# Designing a nanobody against an ArsR family regulator

The target is a DNA-binding transcriptional regulator of the ArsR family from Actinomycetes, and the binder is a 112-residue nanobody.

Target sequence: MTATDPRLRAMAHPVRLRMLSLMWSAPLSAAELARELDISHALASQHLRKLDTAGFVELVEVRAHRGGRERRYRTVRGTPLSDEQVGTPLVAESLAHNLRERAARRTRATAGVTTDAELWVAPEVWDDVRQRLAALMADLHDAAQVPHAPGTVRVGTTLMAFLLDEPTPAQSSRA

Starting nanobody: EVQLVESGGGLVQAGGSLRLSCVASGIDISLNLLAWYRQPPGNERDWVATIFLSYTDYADSVKGRFTVSRDNAKNTLYLQMNSLEPEDTATYYCWDFDFDIWGQGTLVTVSS

This is the structural model for those sequences.
Amino acid sequence: MTATDPRLRAMAHPVRLRMLSLMWSAPLSAAELARELDISHALASQHLRKLDTAGFVELVEVRAHRGGRERRYRTVRGTPLSDEQVGTPLVAESLAHNLRERAARRTRATAGVTTDAELWVAPEVWDDVRQRLAALMADLHDAAQVPHAPGTVRVGTTLMAFLLDEPTPAQSSRA
Amino acid sequence: EVQLVESGGGLVQAGGSLRLSCVASGIDISLNLLAWYRQPPGNERDWVATIFLSYTDYADSVKGRFTVSRDNAKNTLYLQMNSLEPEDTATYYCWDFDFDIWGQGTLVTVSS
């Protein structure tokens, strides 16, 4: 196995990816993450520590709360899910798991987007589409509000789009 | 109490097979990245195999002979070792990356 960037390995877990998404729009504590993800506080704290050690989150607030202090973390901008080094098997496995889990929780009889494709397009068409997809996802992230904010809906998205390796010239004769 | 416990090691003739088990307690390993490592006598610990959800990967020296798997209902990681060679002699350890914990190891000795 080729050595994988340790930071990519630290984020490549279904729960940790969800935590990064939740802490994108607002700082959250381990207790808040545990409630949102329906996991124990101990497990949430363990995952949060892994992300913090790897530099994916930062402590941004310490609040007084019922006889103690509550630490709140936010996802560090510019790193985890838009890296051009996407495509490690571990990230893909984590996303596939989250897609499956989110699909099971889809609100019935509502509009959504579903696509599955392997297409041959001109390189400049691909460059344009890739950039437009990135821009759309950035707009969605920029519009995100704190969890459960009044007047919002909960949206689950999972996206990967990338070039595929071409077979050798000898294999191109097989349709 | 969180722990990993390996078992299934022993003495086996070259060409033989063994199945190692690693039972986790105190944690649910189903979503975690798990690995087998081995430490040959007098050497450093070497990576053997990784399993994460549906993803598996193997060191070149064991590809085609070893298979990593798991049974989530039993919270157990397995390593099926076939076509064993004397060079496979080592103490085998399981590792959970997400919790950074190791088992105590189980010794495999392959005689020629």

The target's site combines helical residues, including R9, P14, R16, L43, Q46, K50, P89, L90, E93 and H97, with loop residues such as M1 and H13. Nanobody numbering is sequential, not an antibody scheme.

All structures and binding outcomes here are computed, and none has been measured. Each candidate mutates the incumbent, the best design so far, and is compared with it.

## Candidate 1

Consider D57→K in CDR2, where the aspartate rests against target M1. Does it raise, lower or preserve predicted binding?

Result: It roughly preserves it, and the incumbent stays. K57 finds no stable partner, and binder W47 also leaves M1. Tolerance of a charge reversal suggests that this position matters little.

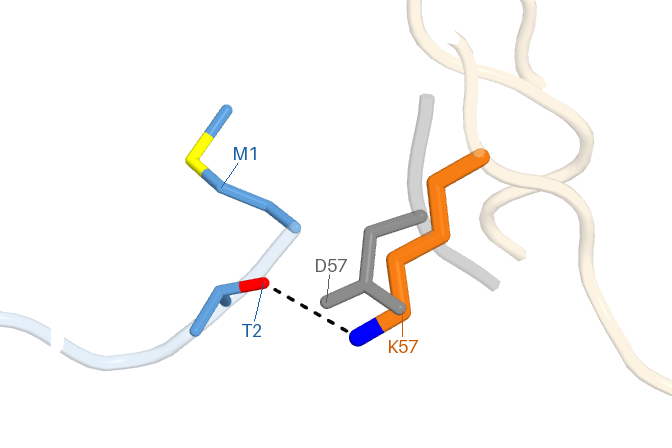
D57→K near target M1 and T2, with the old side chain gray, the new one orange and target residues blue. In every panel, a dashed line is a polar contact in that particular model; some don't hold up in repeat predictions, and the text doesn't count them.

## Candidate 2

In CDR2, L53 touches target E93, while Y55 lies against target P89, L90 and E93. Do L53→F and Y55→L together make a weaker predicted binder?

Result: Not weaker but stronger, and both mutations carry forward. F53 adds target P14 and H97, while L55 keeps the tyrosine's partners and adds M1. Binder F52 leaves target A12 and P14, and binder S54 now hydrogen-bonds to E93 through its side chain instead of its backbone. Broader nonpolar coverage may explain the gain, though this candidate cannot apportion credit.

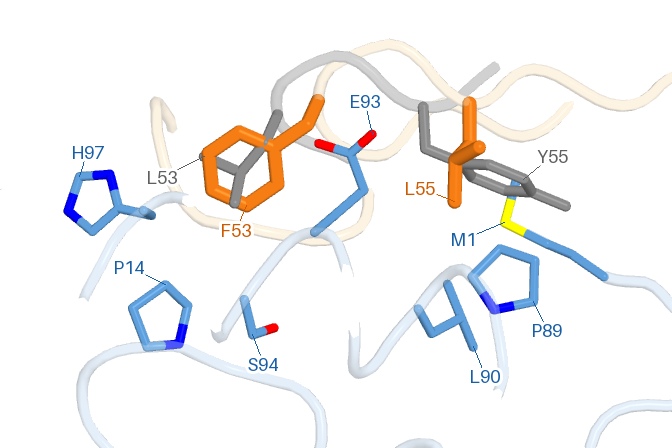
L53→F and Y55→L among target M1, P14, P89, L90, E93 and H97.

## Candidate 3

F52 in CDR2 packs against target L90 and E93. Does F52→R give a better or a worse predicted binder?

Result: A far worse one, and it is discarded. No reliable bound arrangement emerges, so new contacts cannot be read. Arginine might seem suited to E93, but its charged group is probably a poor substitute for a ring beside L90.

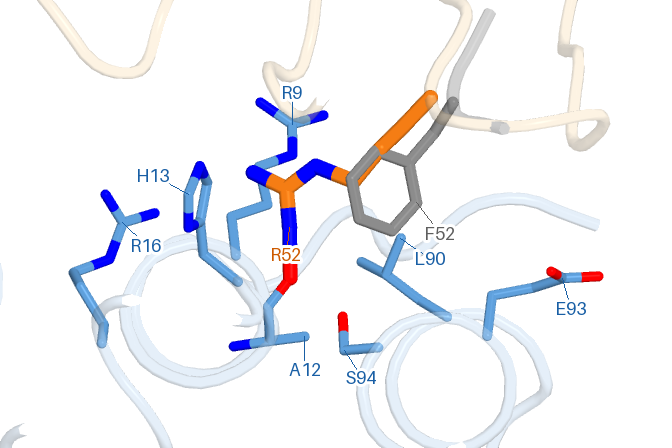
F52→R with target A12, H13, L90 and E93.

## Candidate 4

L55 in CDR2 covers target M1, P89, L90 and E93. Is L55→T expected to improve or spoil binding?

Result: It tends to spoil it, so leucine stays. T55 hydrogen-bonds to E93 but gives up the packing. A polar bond apparently cannot repay the loss of cover over this largely nonpolar patch.

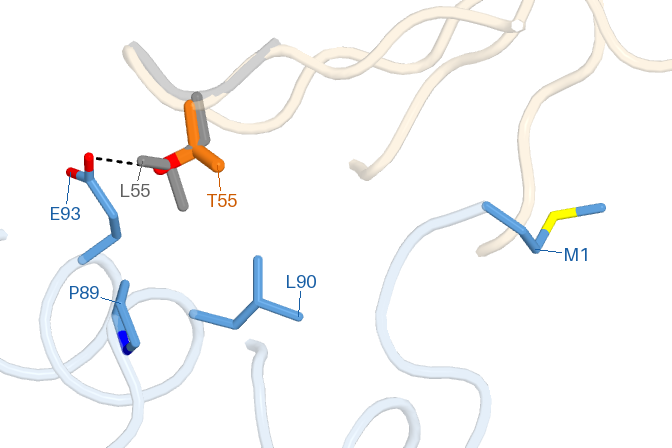
L55→T with target M1, P89, L90 and E93.

## Candidate 5

Consider F52→Q with D98→N. F52 lies on target L90 and E93, while D98 in CDR3 touches target H13 and forms a salt bridge with R16. Does predicted binding rise, fall or hold?

Result: It falls sharply, and neither mutation is kept. Q52 still touches L90 and hydrogen-bonds to the backbone of target A12, while N98 holds R16 by only a hydrogen bond. Binder L31 and S54 lose their hydrogen bonds, and binder F53 shifts from target H97 to S94. Losing the ring, the charge or both could be responsible.

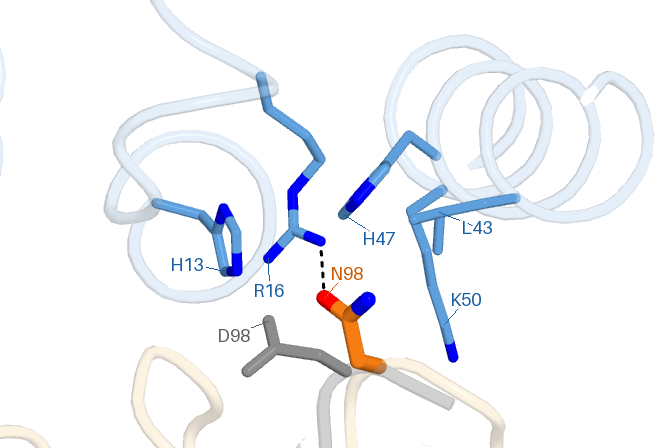
D98→N with target H13, R16 and K50.

## Candidate 6

L31 in CDR1 nestles against target H13, P14 and H97, and its backbone hydrogen-bonds to H13. Does L31→I weaken predicted binding?

Result: Not weaker, just about equivalent, so the incumbent stands. I31 reproduces the same contacts, suggesting that either branching pattern fits when size and nonpolar character are retained.

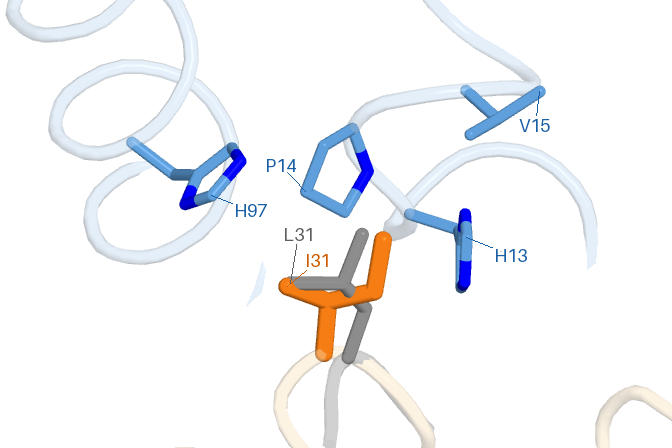
L31→I with target H13, P14, V15 and H97.

## Candidate 7

F99 in CDR3 leans on target L43 and Q46. Is the binder predicted to be better or worse with F99→L?

Result: Better, and this becomes the incumbent. L99 only grazes those residues, but binder D100 gains a salt bridge to target K50. The smaller side chain may let the loop settle more favorably, since its own contacts do not explain the gain.

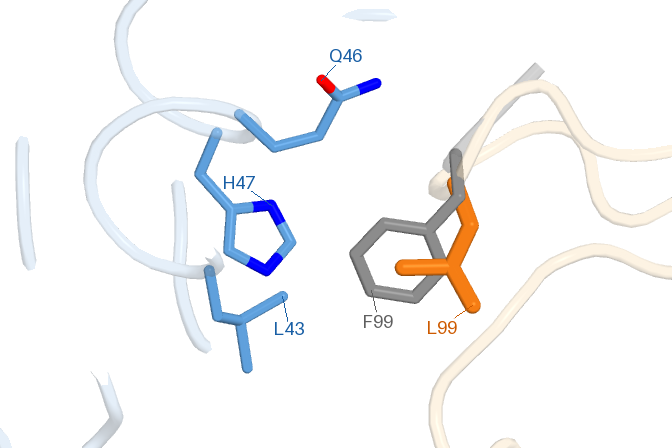
F99→L with target L43, Q46 and H47.

## Candidate 8

F53 in CDR2 spans target P14, E93 and H97. Does the reversion F53→L tend to improve or spoil modelled binding?

Result: It tends to spoil it, so phenylalanine stays. L53 reaches only E93, and a regained backbone hydrogen bond from binder S54 to E93 does not compensate. This isolates a benefit of F53, probably the ring's reach to P14 and H97.

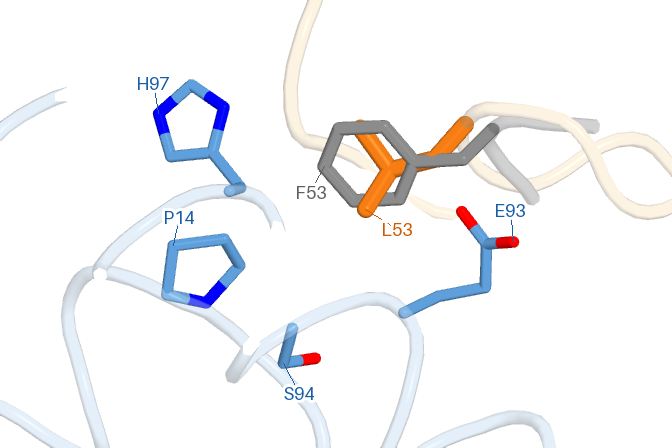
F53→L with target P14, E93, S94 and H97.

## Candidate 9

Consider L31→V with D98→S. L31 contacts target H13, P14 and H97, while D98 touches H13 and pairs with target R16. Is predicted binding raised, lowered or preserved?

Result: It is greatly lowered, and the incumbent remains. The complex cannot be modelled with confidence. Valine offers less bulk and serine has no charge for R16, but their effects cannot be separated.

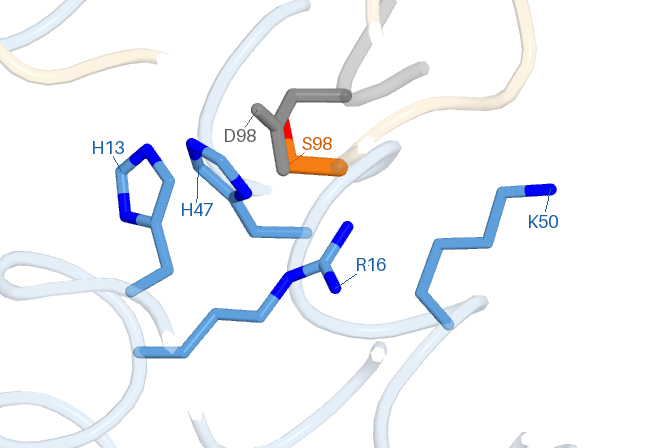
D98→S with target H13, R16, H47 and K50.

## Candidate 10

In CDR2, S54 hydrogen-bonds to target E93, and L55 packs against target M1, P89, L90 and E93. Do S54→I and L55→S make a weaker predicted binder?

Result: Yes, a much weaker one, and both are dropped. I54 scarcely meets E93, S55 bonds to it but loses the packing, and binder T50 leaves M1. The exposed nonpolar patch recalls L55→T, although removing the hydroxyl at 54 may also cost something.

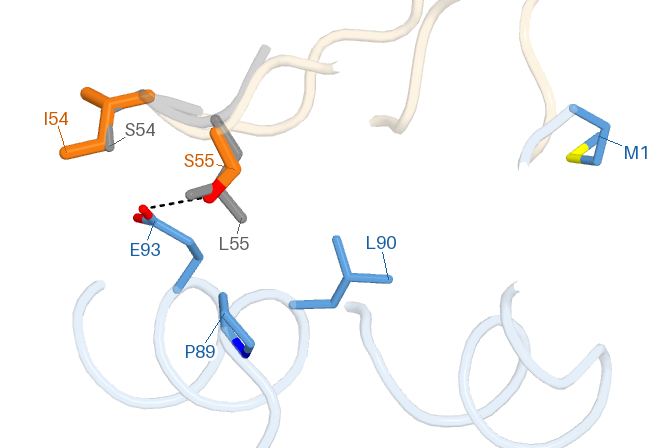
S54→I and L55→S with target M1, P89, L90 and E93.

## Candidate 11

F97 in CDR3 lies against target R9 and K50, with a backbone hydrogen bond to K50. Does F97→E yield a better or a worse predicted binder?

Result: A better one, which becomes the incumbent. E97 keeps the R9 packing and the backbone bond, gives up packing on K50, and adds a salt bridge to R9. An acid appears to suit this positively charged region better than a ring does.

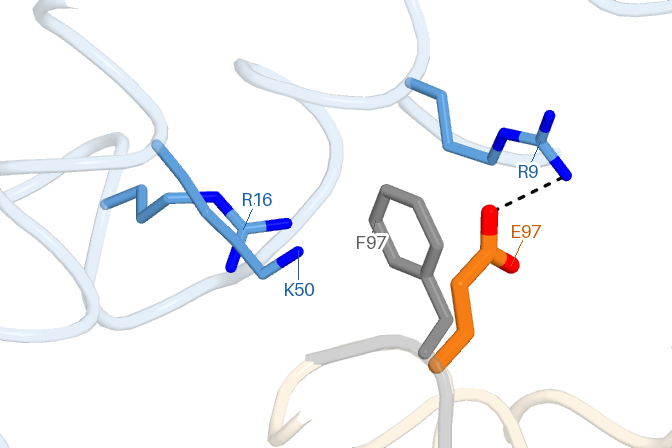
F97→E with target R9, R16 and K50.

## Candidate 12

T56 in CDR2 brushes target M1, and the incumbent's L99 now hydrogen-bonds through its backbone to target Q46. Are T56→H and L99→Q expected to improve or spoil binding?

Result: They tend to spoil it, and neither is retained. H56 has no lasting contact, while Q99 keeps the backbone bond. Binder I27 loses target L43, and the bridge from binder D100 to target K50 disappears. These indirect losses may matter, but either mutation could cause them.

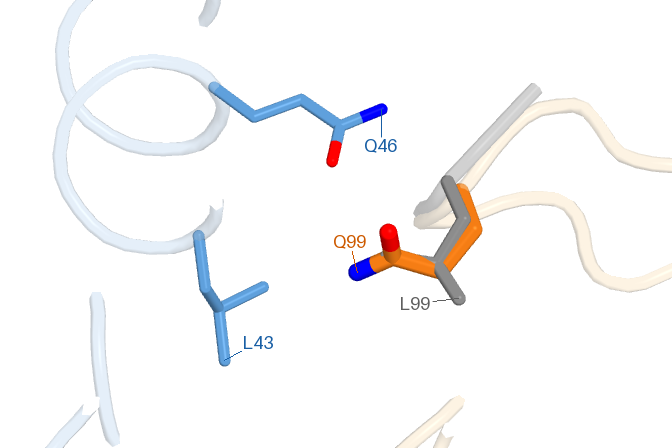
L99→Q with target L43 and Q46.

## Candidate 13

Consider L99→N alone, at the CDR3 residue whose backbone bonds to target Q46. Does it raise, lower or preserve predicted binding?

Result: It lowers it, so leucine stays. N99 keeps that bond and binder D98 adds a backbone bond to Q46, yet binder I27 again loses target L43. A midsized nonpolar residue at 99 may support the neighboring packing better than an amide.

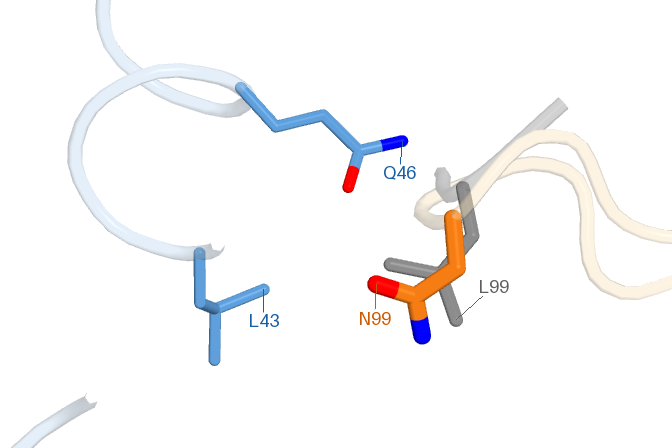
L99→N with target L43 and Q46.

## Candidate 14

L31 sits against target H13, P14 and H97, and S54 hydrogen-bonds to target E93. Do L31→T and S54→I weaken predicted binding?

Result: Yes, considerably, and the incumbent holds. T31 trades packing on H13 for an extra hydrogen bond to it, while keeping its other contacts. I54 touches E93 without bonding, and binder D100 loses its bridge to target K50. Swapping polar and nonpolar character may hurt at either position, but neither mutation is tested alone.

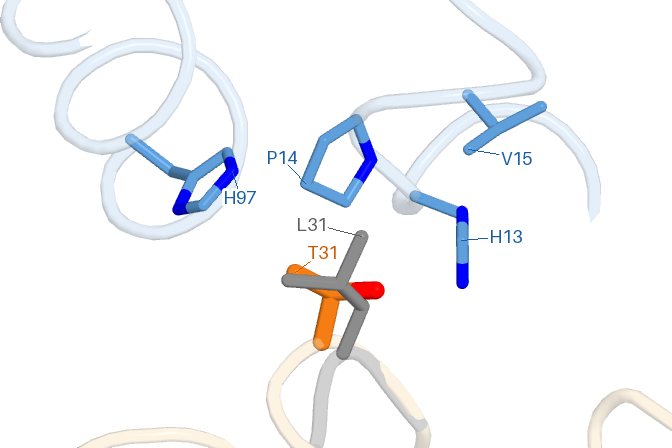
L31→T with target H13, P14, V15 and H97.

## Candidate 15

L33 in CDR1 lightly touches target L90, while L55 covers target M1, P89, L90 and E93. With L33→S and L55→Q, is the predicted binder better or worse?

Result: Far worse, and both are discarded. S33 just grazes target R9, while Q55 retains P89 and E93 and hydrogen-bonds to E93, but loses M1 and L90. Binder F52 loses E93, and the D100 bridge to target K50 breaks. Uncovering L90 is a plausible cause, with each mutation's share unresolved.

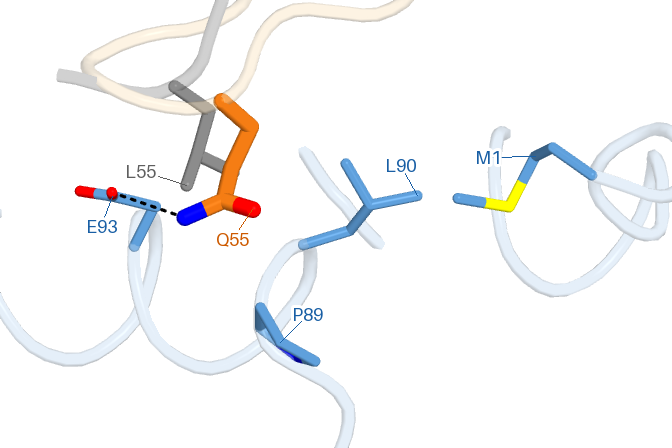
L55→Q with target M1, P89, L90 and E93.

## What the target wants

The best design is candidate 11, carrying L53→F, Y55→L, F97→E and F99→L. Its interface is confidently modelled, and it is predicted to bind far better than the start.

Final nanobody: EVQLVESGGGLVQAGGSLRLSCVASGIDISLNLLAWYRQPPGNERDWVATIFFSLTDYADSVKGRFTVSRDNAKNTLYLQMNSLEPEDTATYYCWDEDLDIWGQGTLVTVSS

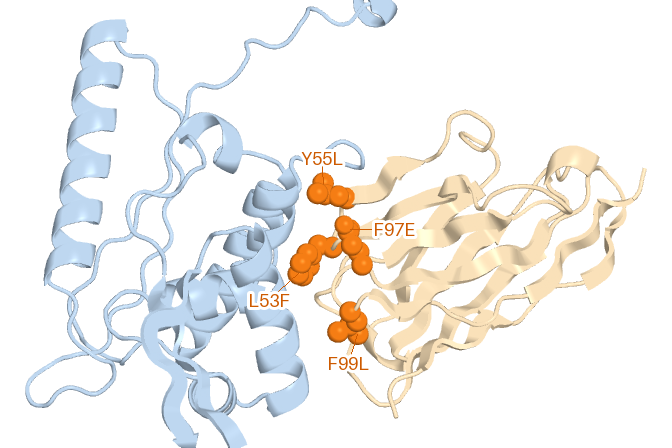
The final complex, with the target pale blue, the binder pale orange and side chains that differ from the start as orange spheres.

The predictions favor nonpolar cover from CDR2: binder F52 against target L90, F53 across P14 and H97, and L55 over M1, P89 and L90. Binder S54 supplies a hydrogen bond to target E93. In CDR1, leucine or isoleucine at 31 fits against target H13, P14 and H97, while binder N32 bonds to H13.

In CDR3, they favor acids facing the target's basic residues: binder E97 with R9, D98 with R16, and D100 with K50. Of these acids, only E97 is tested in isolation. At binder position 99, leucine does better than phenylalanine or asparagine.

They disfavor arginine at binder position 52, leucine in place of the ring at 53, and polar residues at 55 or 99. Removing the charge at 98, shrinking 31 or replacing S54 also looks risky, though that evidence comes only from paired mutations. Here, a new hydrogen bond is not predicted to make up for lost nonpolar packing.